A nanobody against a helical surface of a Sutterellaceae endonuclease

The starting design is a 119-residue nanobody that sits against a helical stretch of an endonuclease from Sutterellaceae. All structures here are computed, so every outcome and effect on binding is a prediction rather than a measurement.

Target sequence: MSIYLNIELPYPNRILFPNGRAHWRARAKSAKAYRAAGFFYTSQAIGRGPKPKIPEEGKVGVRLTFYPPDHRSRDEDNQLAAMKSALDGVADALGINDKKFHILEPIFKEEVVKGGKVVVTLDFLPRTSKKAA

Starting nanobody: EVQLVESGGGLVQPGGSLRLSCAASGFTFSDYDMSWVRQAPGKGLEWVSYIHEDGLFINYADSVKGRFTISRDNSKNTLYLQMNSLRAEDTASYYCARHGDTPPEIDVWGQGTLVTVSS

Structure prediction before any mutation:
Amino acid sequence: MSIYLNIELPYPNRILFPNGRAHWRARAKSAKAYRAAGFFYTSQAIGRGPKPKIPEEGKVGVRLTFYPPDHRSRDEDNQLAAMKSALDGVADALGINDKKFHILEPIFKEEVVKGGKVVVTLDFLPRTSKKAA
Amino acid sequence: EVQLVESGGGLVQPGGSLRLSCAASGFTFSDYDMSWVRQAPGKGLEWVSYIHEDGLFINYADSVKGRFTISRDNSKNTLYLQMNSLRAEDTASYYCARHGDTPPEIDVWGQGTLVTVSS
Repeated sequence: MSIYLNIELPYPNRILFPNGRAHWRARAKSAKAYRAAGFFYTSQAIGRGPKPKIPEEGKVGVRLTFYPPDHRSRDEDNQLAAMKSALDGVADALGINDKKFHILEPIFKEEVVKGGKVVVTLDFLPRTSKKAA
Repeated sequence: EVQLVESGGGLVQPGGSLRLSCAASGFTFSDYDMSWVRQAPGKGLEWVSYIHEDGLFINYADSVKGRFTISRDNSKNTLYLQMNSLRAEDTASYYCARHGDTPPEIDVWGQGTLVTVSS
């Protein structure tokens, strides 16, 4: 069957949400930190499991599953947008360009997790490369 | 001249503690992510811990998680590693490392400080 990689990331800092009015320097620092989180958590997941084979052509499927830090209502599009820098870090750890990602419809859980979390599921099933299609 | 100078290494018994320091000079310390990297005698490099430039993200290798604590004091241009519950397998030279633009790039290394945990 296809190879999946699950990466558990901290929930994105509110400063990374696109509707915020945070100073651009503070946003940049938070984005850099979240990119580092994406890199290091992905590297650890790779080290603990089967090494994924990156398709020569085609895309890697990315499903984001959000577990909220509390019961507050949150804009789904803003939550997704806040993940950009972490996904860049995931790509860094895989040694690929983030253009290789195909973002699937995200899942928004009702289950509250202290501090929240986001599970990134990478689907390397694409032997759906152009050669396979 | 960009420099990283480690100190605080030494001989310690298993179960003991040490605190490593890394004094940075010649650059704006608060603009850089930092790591500790170690090398056991005759072995390759092993990443130990990472800290973002203003502490927003910290990460540890699984082998040290719960025992080691990385921290930084940007006002003193100093990186720290508190090592508790030391084991013989922690015996290594410990290097302070400055990251480049993206992990895992390291563009400046210290000279290292030796930690020996006697069994």

Residues are numbered sequentially along each chain, not by an antibody scheme. At one end of the site, the binder's D33 in CDR1 and E53 in CDR2 form salt bridges with target K32. Binder H52 hydrogen-bonds to the backbone of target K29, and binder D54 and L56 rest against that same lysine.

In the middle, target A33, A36, A37, F39, F40 and Y41 make a largely nonpolar surface, covered by the binder's framework W47, CDR2 Y50 and F57, and CDR3 P103 and P104. At the far end, binder N59 and the backbone of Y60 hydrogen-bond to target Q44, and binder D62 pairs with target R48. All mutations are in the binder, and each step starts from the best design so far.

1. L56I scores far below the starting design. The leucine lies against target K29 and A33, and with isoleucine the nanobody cannot be placed reliably. The two are equal in size, so moving the branch nearer the backbone probably disturbs the fit or the shape of CDR2.

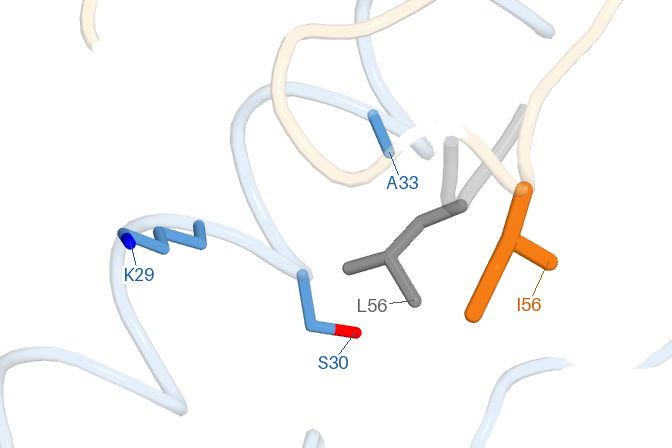
L56I overlaid on the earlier pose beside target K29, S30 and A33, with the old side chain gray, the new one orange and target residues blue. Only one of the repeated predictions is pictured each time, with dashes for its possible hydrogen bonds; the text goes by what most predictions agree on, which may be fewer bonds.

2. D33T, L56I and F57R together score far below the start. No dependable pose emerges. Threonine gives up the charge that pairs with target K32, and arginine puts a charge where phenylalanine covers target A33, A36, A37, F40 and Y41. Both look costly, but L56I is already damaging alone.

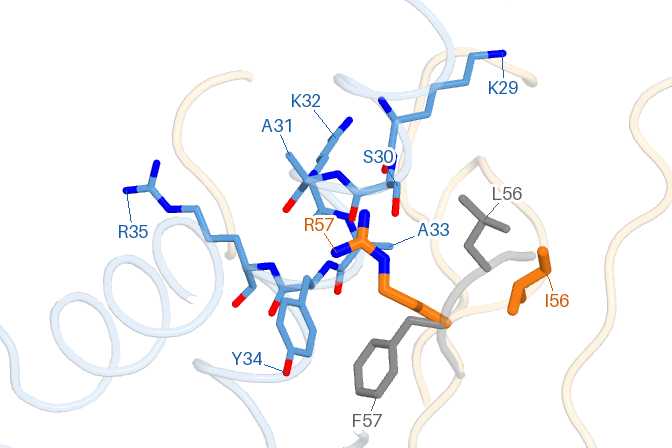
F57R and L56I overlaid on the earlier pose, along target K29 to R35.

3. With E53H, D54K and P104F, the design scores far below the start. Its placement is uncertain. Two acids disappear beside target K29 and K32 and a lysine arrives, which may cause repulsion, while the larger ring at 104 may crowd target F39.

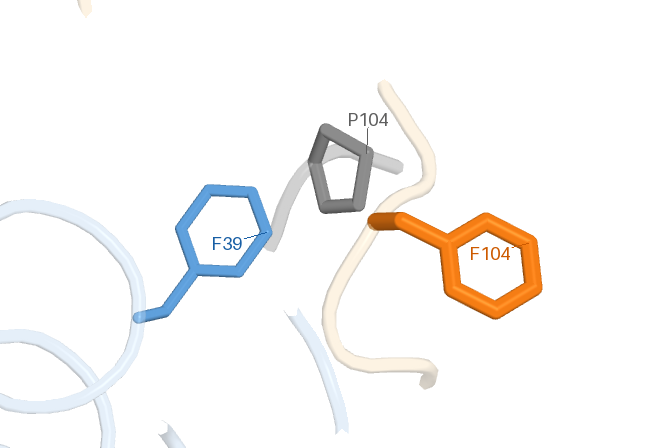
P104F overlaid on the earlier pose, next to target F39.

4. P103N scores far below the start. Proline touches target A36, F39 and F40, whereas the asparagine variant finds no convincing pose. A polar amide is probably a poor partner for this patch, and it also leaves the loop less constrained.

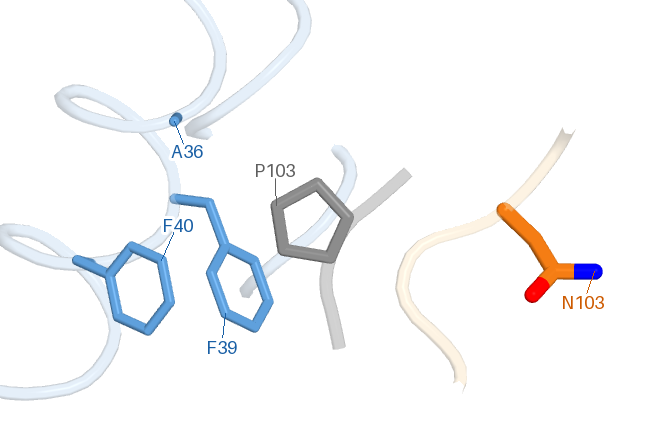
P103N overlaid on the earlier pose, facing target A36, F39 and F40.

5. The pair L56H and D101Y scores below the start. Histidine replaces a nonpolar contact with target K29 and A33, and tyrosine replaces an aspartate that only grazes target K32. The modelled complex is too uncertain to show which mutation matters.

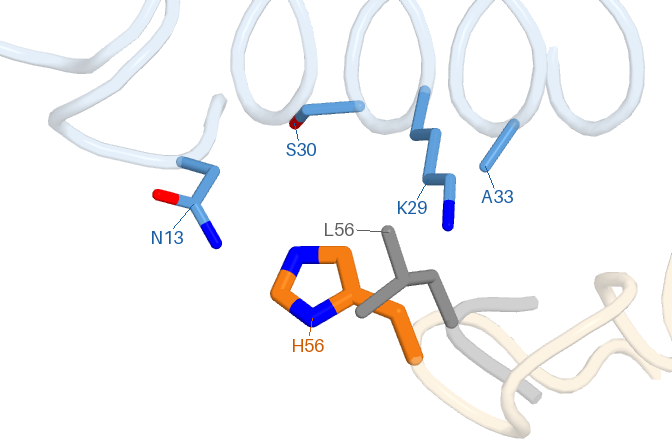
L56H with target N13, K29, S30 and A33.

6. E53L with P103F scores far above the start, and both are carried forward. Position 53 trades its salt bridge to target K32 for packing against K29, plausibly along the lysine's hydrocarbon stem. Binder D33 keeps its bridge and now also packs against K32, while binder H52 loses contact with K32 and binder L56 with K29. F103 meets target A36, F39 and F40, as proline does. Better nonpolar burial may explain the gain, but neither mutation is tested alone.

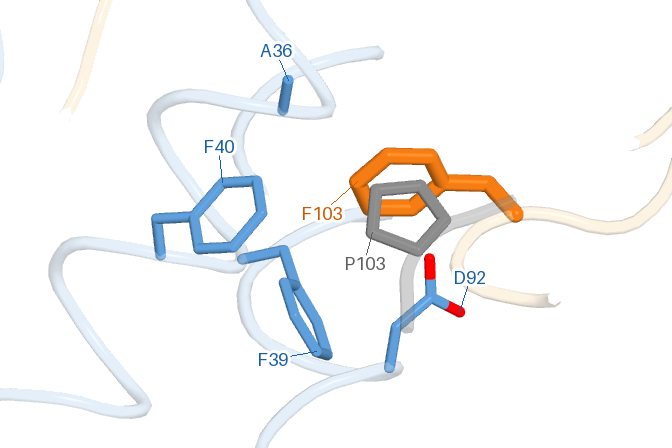
P103F with target A36, F39, F40 and D92.

7. Combining L56E and P104A gives a design that scores far below that of step 6. Leucine's contact with target A33 is gone, and the glutamate only brushes K29, although A104 still meets target F39. The nanobody shifts: its H52 loses the hydrogen bond to target K29 and the contact with A33, and its D33 stops packing against K32. New contacts from binder F57 to target S30, and from binder N59 to target A37 and Y41, apparently do not compensate.

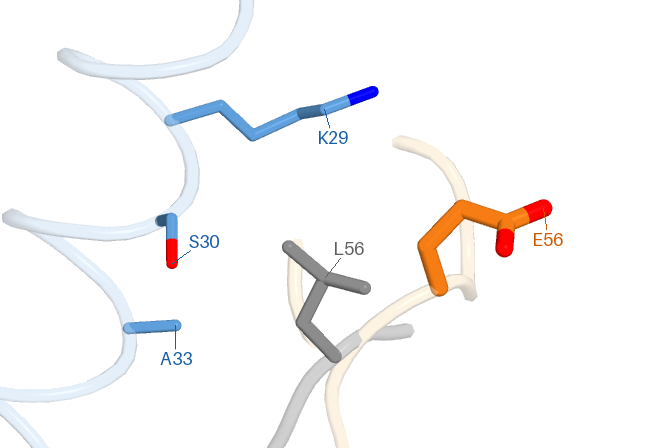
L56E with target K29, S30 and A33.

8. L56E alone scores far below the step 6 design. No reliable pose results, and this mutation could account for the previous loss without P104A. Despite the nearby lysines, a carboxylate seems a poor substitute for leucine against the methyl group of target A33.

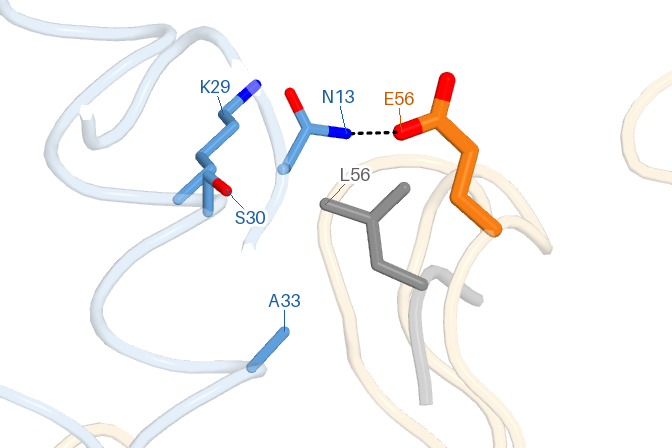
L56E among target N13, K29, S30 and A33.

9. D54E, F57S and P104I score far below the best design so far. The pose is unresolved, so the cause can only be inferred. Serine cannot cover the broad surface from target A33 to Y41, making it the leading suspect. The longer acid beside target K29 and the branched side chain beside target F39 may also contribute.

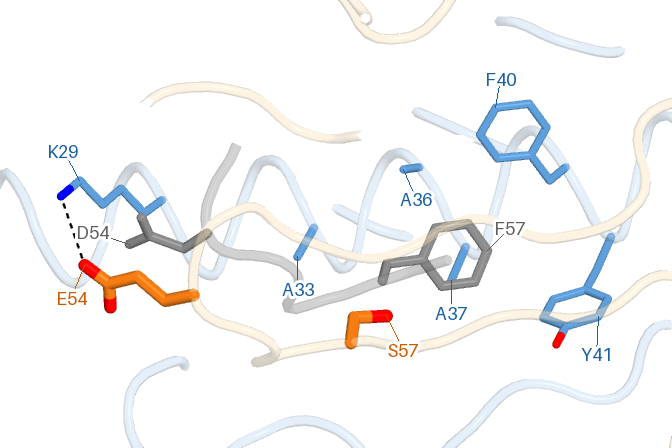
F57S and D54E with target K29, A33, A36, A37, F40 and Y41.

10. A variant carrying D33L, F103I and P104F scores far below the step 6 design. It has no well-defined position on the target. Leucine cannot keep the salt bridge to target K32, and the other mutations reshape CDR3 over target F39. Nonpolar character alone appears insufficient.

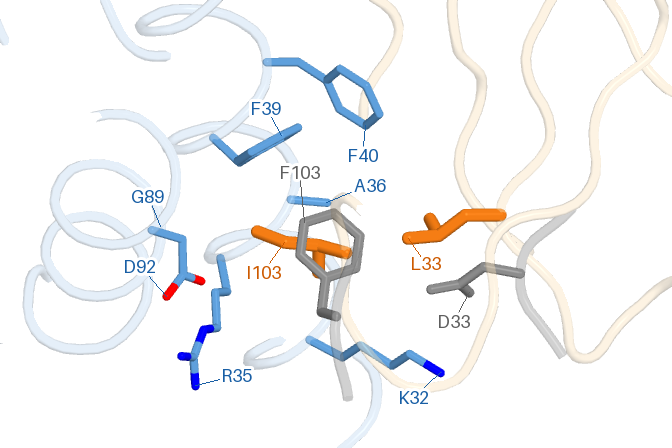
F103I and D33L with target K32, R35, A36, F39, F40, G89 and D92.

11. D54K plus P104F scores far below the best design so far. In that design, binder D54 forms a salt bridge with target K29, so lysine would turn attraction into repulsion. Phenylalanine may also be too bulky beside target F39. With no trustworthy pose, and both mutations shared with step 3, their effects remain entangled.

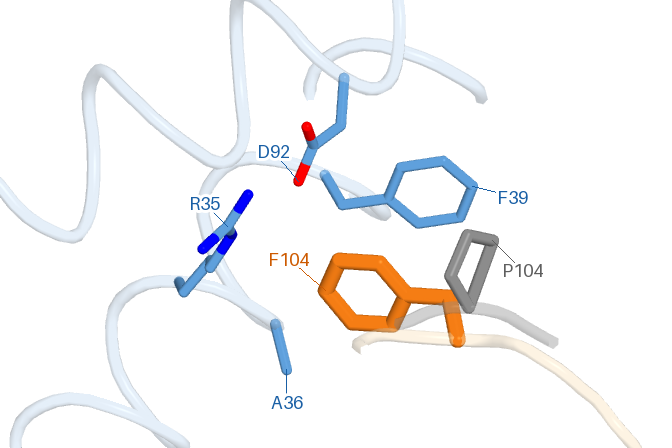
P104F overlaid on the earlier pose, near target R35, A36, F39 and D92.

12. P104A on its own scores above the step 6 design and is kept. Alanine makes less contact with target F39 than proline does, but binder F103 now reaches target K32 and binder L56 regains K29. Removing the proline ring may let CDR3 settle more comfortably. The result also points to L56E as the source of the loss in step 7.

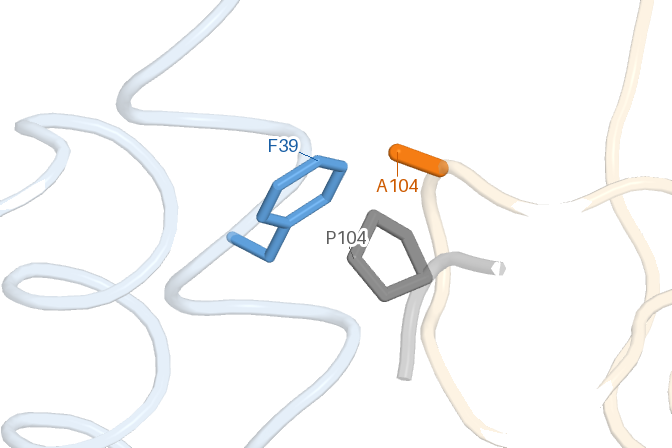
P104A beside target F39.

13. Y50F, D54G and F103P score above the step 12 design, and all three are carried forward. F50 keeps the contacts with target A36 and F40 without a hydroxyl. G54 gives up the salt bridge to target K29 and makes no lasting contact. The restored P103 touches target R35, A36 and F39 but not K32 or F40, while binder L53 gains target K32 and binder A104 closes on F39. Glycine may ease the CDR2 turn, or F50 may be easier to bury, but no single mutation can be credited. In this setting, neither D54 nor F103 is essential.

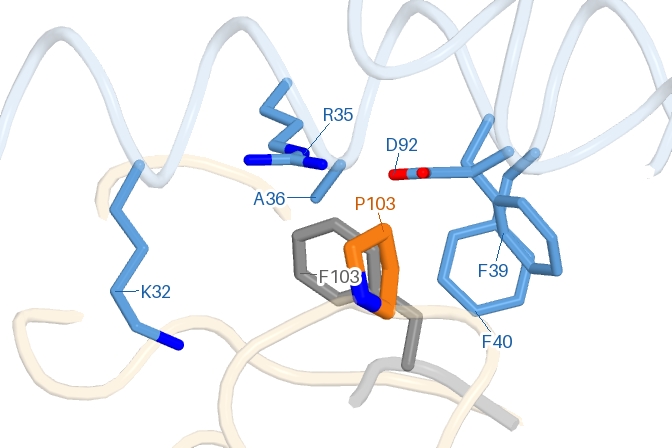
F103P with target K32, R35, A36, F39, F40 and D92.

14. Together, D33G, F57Y and A104G score far below the step 13 design. No clear pose is found. The glycines remove side chains that meet target K32 and F39 and may loosen their loops, while tyrosine adds a hydroxyl over the nonpolar centre. Any of these could contribute.

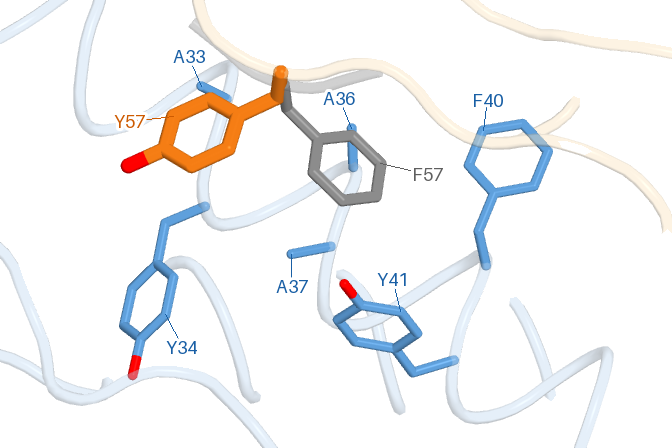
F57Y overlaid on the earlier pose, against target A33, Y34, A36, A37, F40 and Y41.

15. H52F with F57M scores far below the best design so far. Phenylalanine cannot make histidine's hydrogen bond to the backbone of target K29, and methionine replaces a flat ring beside target F40 and Y41 with a flexible chain. Both are plausible causes, but the pose is too doubtful to separate them.

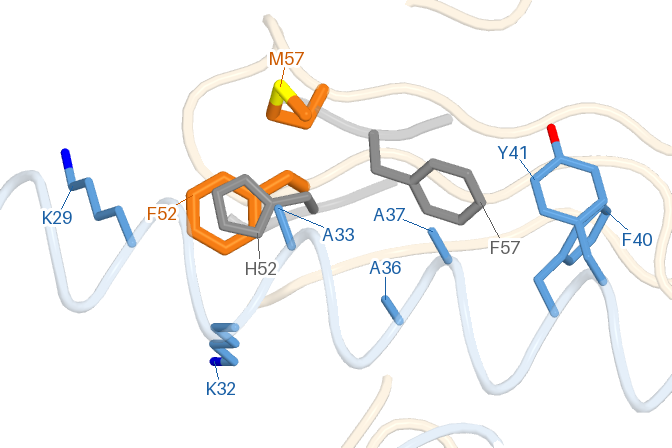
F57M and H52F with target K29, K32, A33, A36, A37, F40 and Y41.

The best design overall is that of step 13, which differs from the start by Y50F, E53L, D54G and P104A. It scores far above the starting design, and its interface is predicted with confidence.

Final nanobody: EVQLVESGGGLVQPGGSLRLSCAASGFTFSDYDMSWVRQAPGKGLEWVSFIHLGGLFINYADSVKGRFTISRDNSKNTLYLQMNSLRAEDTASYYCARHGDTPAEIDVWGQGTLVTVSS

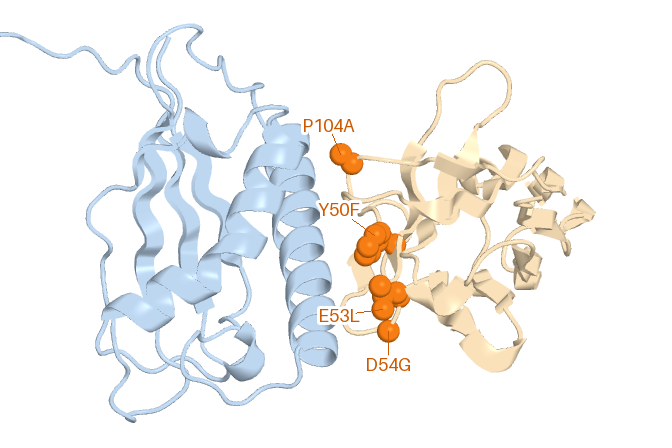
The whole final complex, with the target pale blue, the binder pale orange and the side chains that differ from the start as orange spheres.

Against this target, the predictions favor nonpolar cover for the middle of the site: binder W47, F50 and F57 around target F40, and compact P103 and A104 over target F39. Phenylalanine is also accommodated at 103, while alanine at 104 is the only gain shown in isolation. Around target K29 and K32, they favor a binder with leucines at 53 and 56, a hydrogen-bonding histidine at 52 and an acid at 33, with glycine acceptable at 54. The polar contacts of binder N59, Y60 and D62 with target Q44 and R48 persist but are untested, as is the potentially repulsive approach of binder K65 to R48.

The predictions most clearly disfavor isoleucine or glutamate at binder position 56 and asparagine at 103. On the weaker evidence of combined mutations, they also argue against replacing D33, H52 or F57, placing lysine at 54, or adding bulk at 104.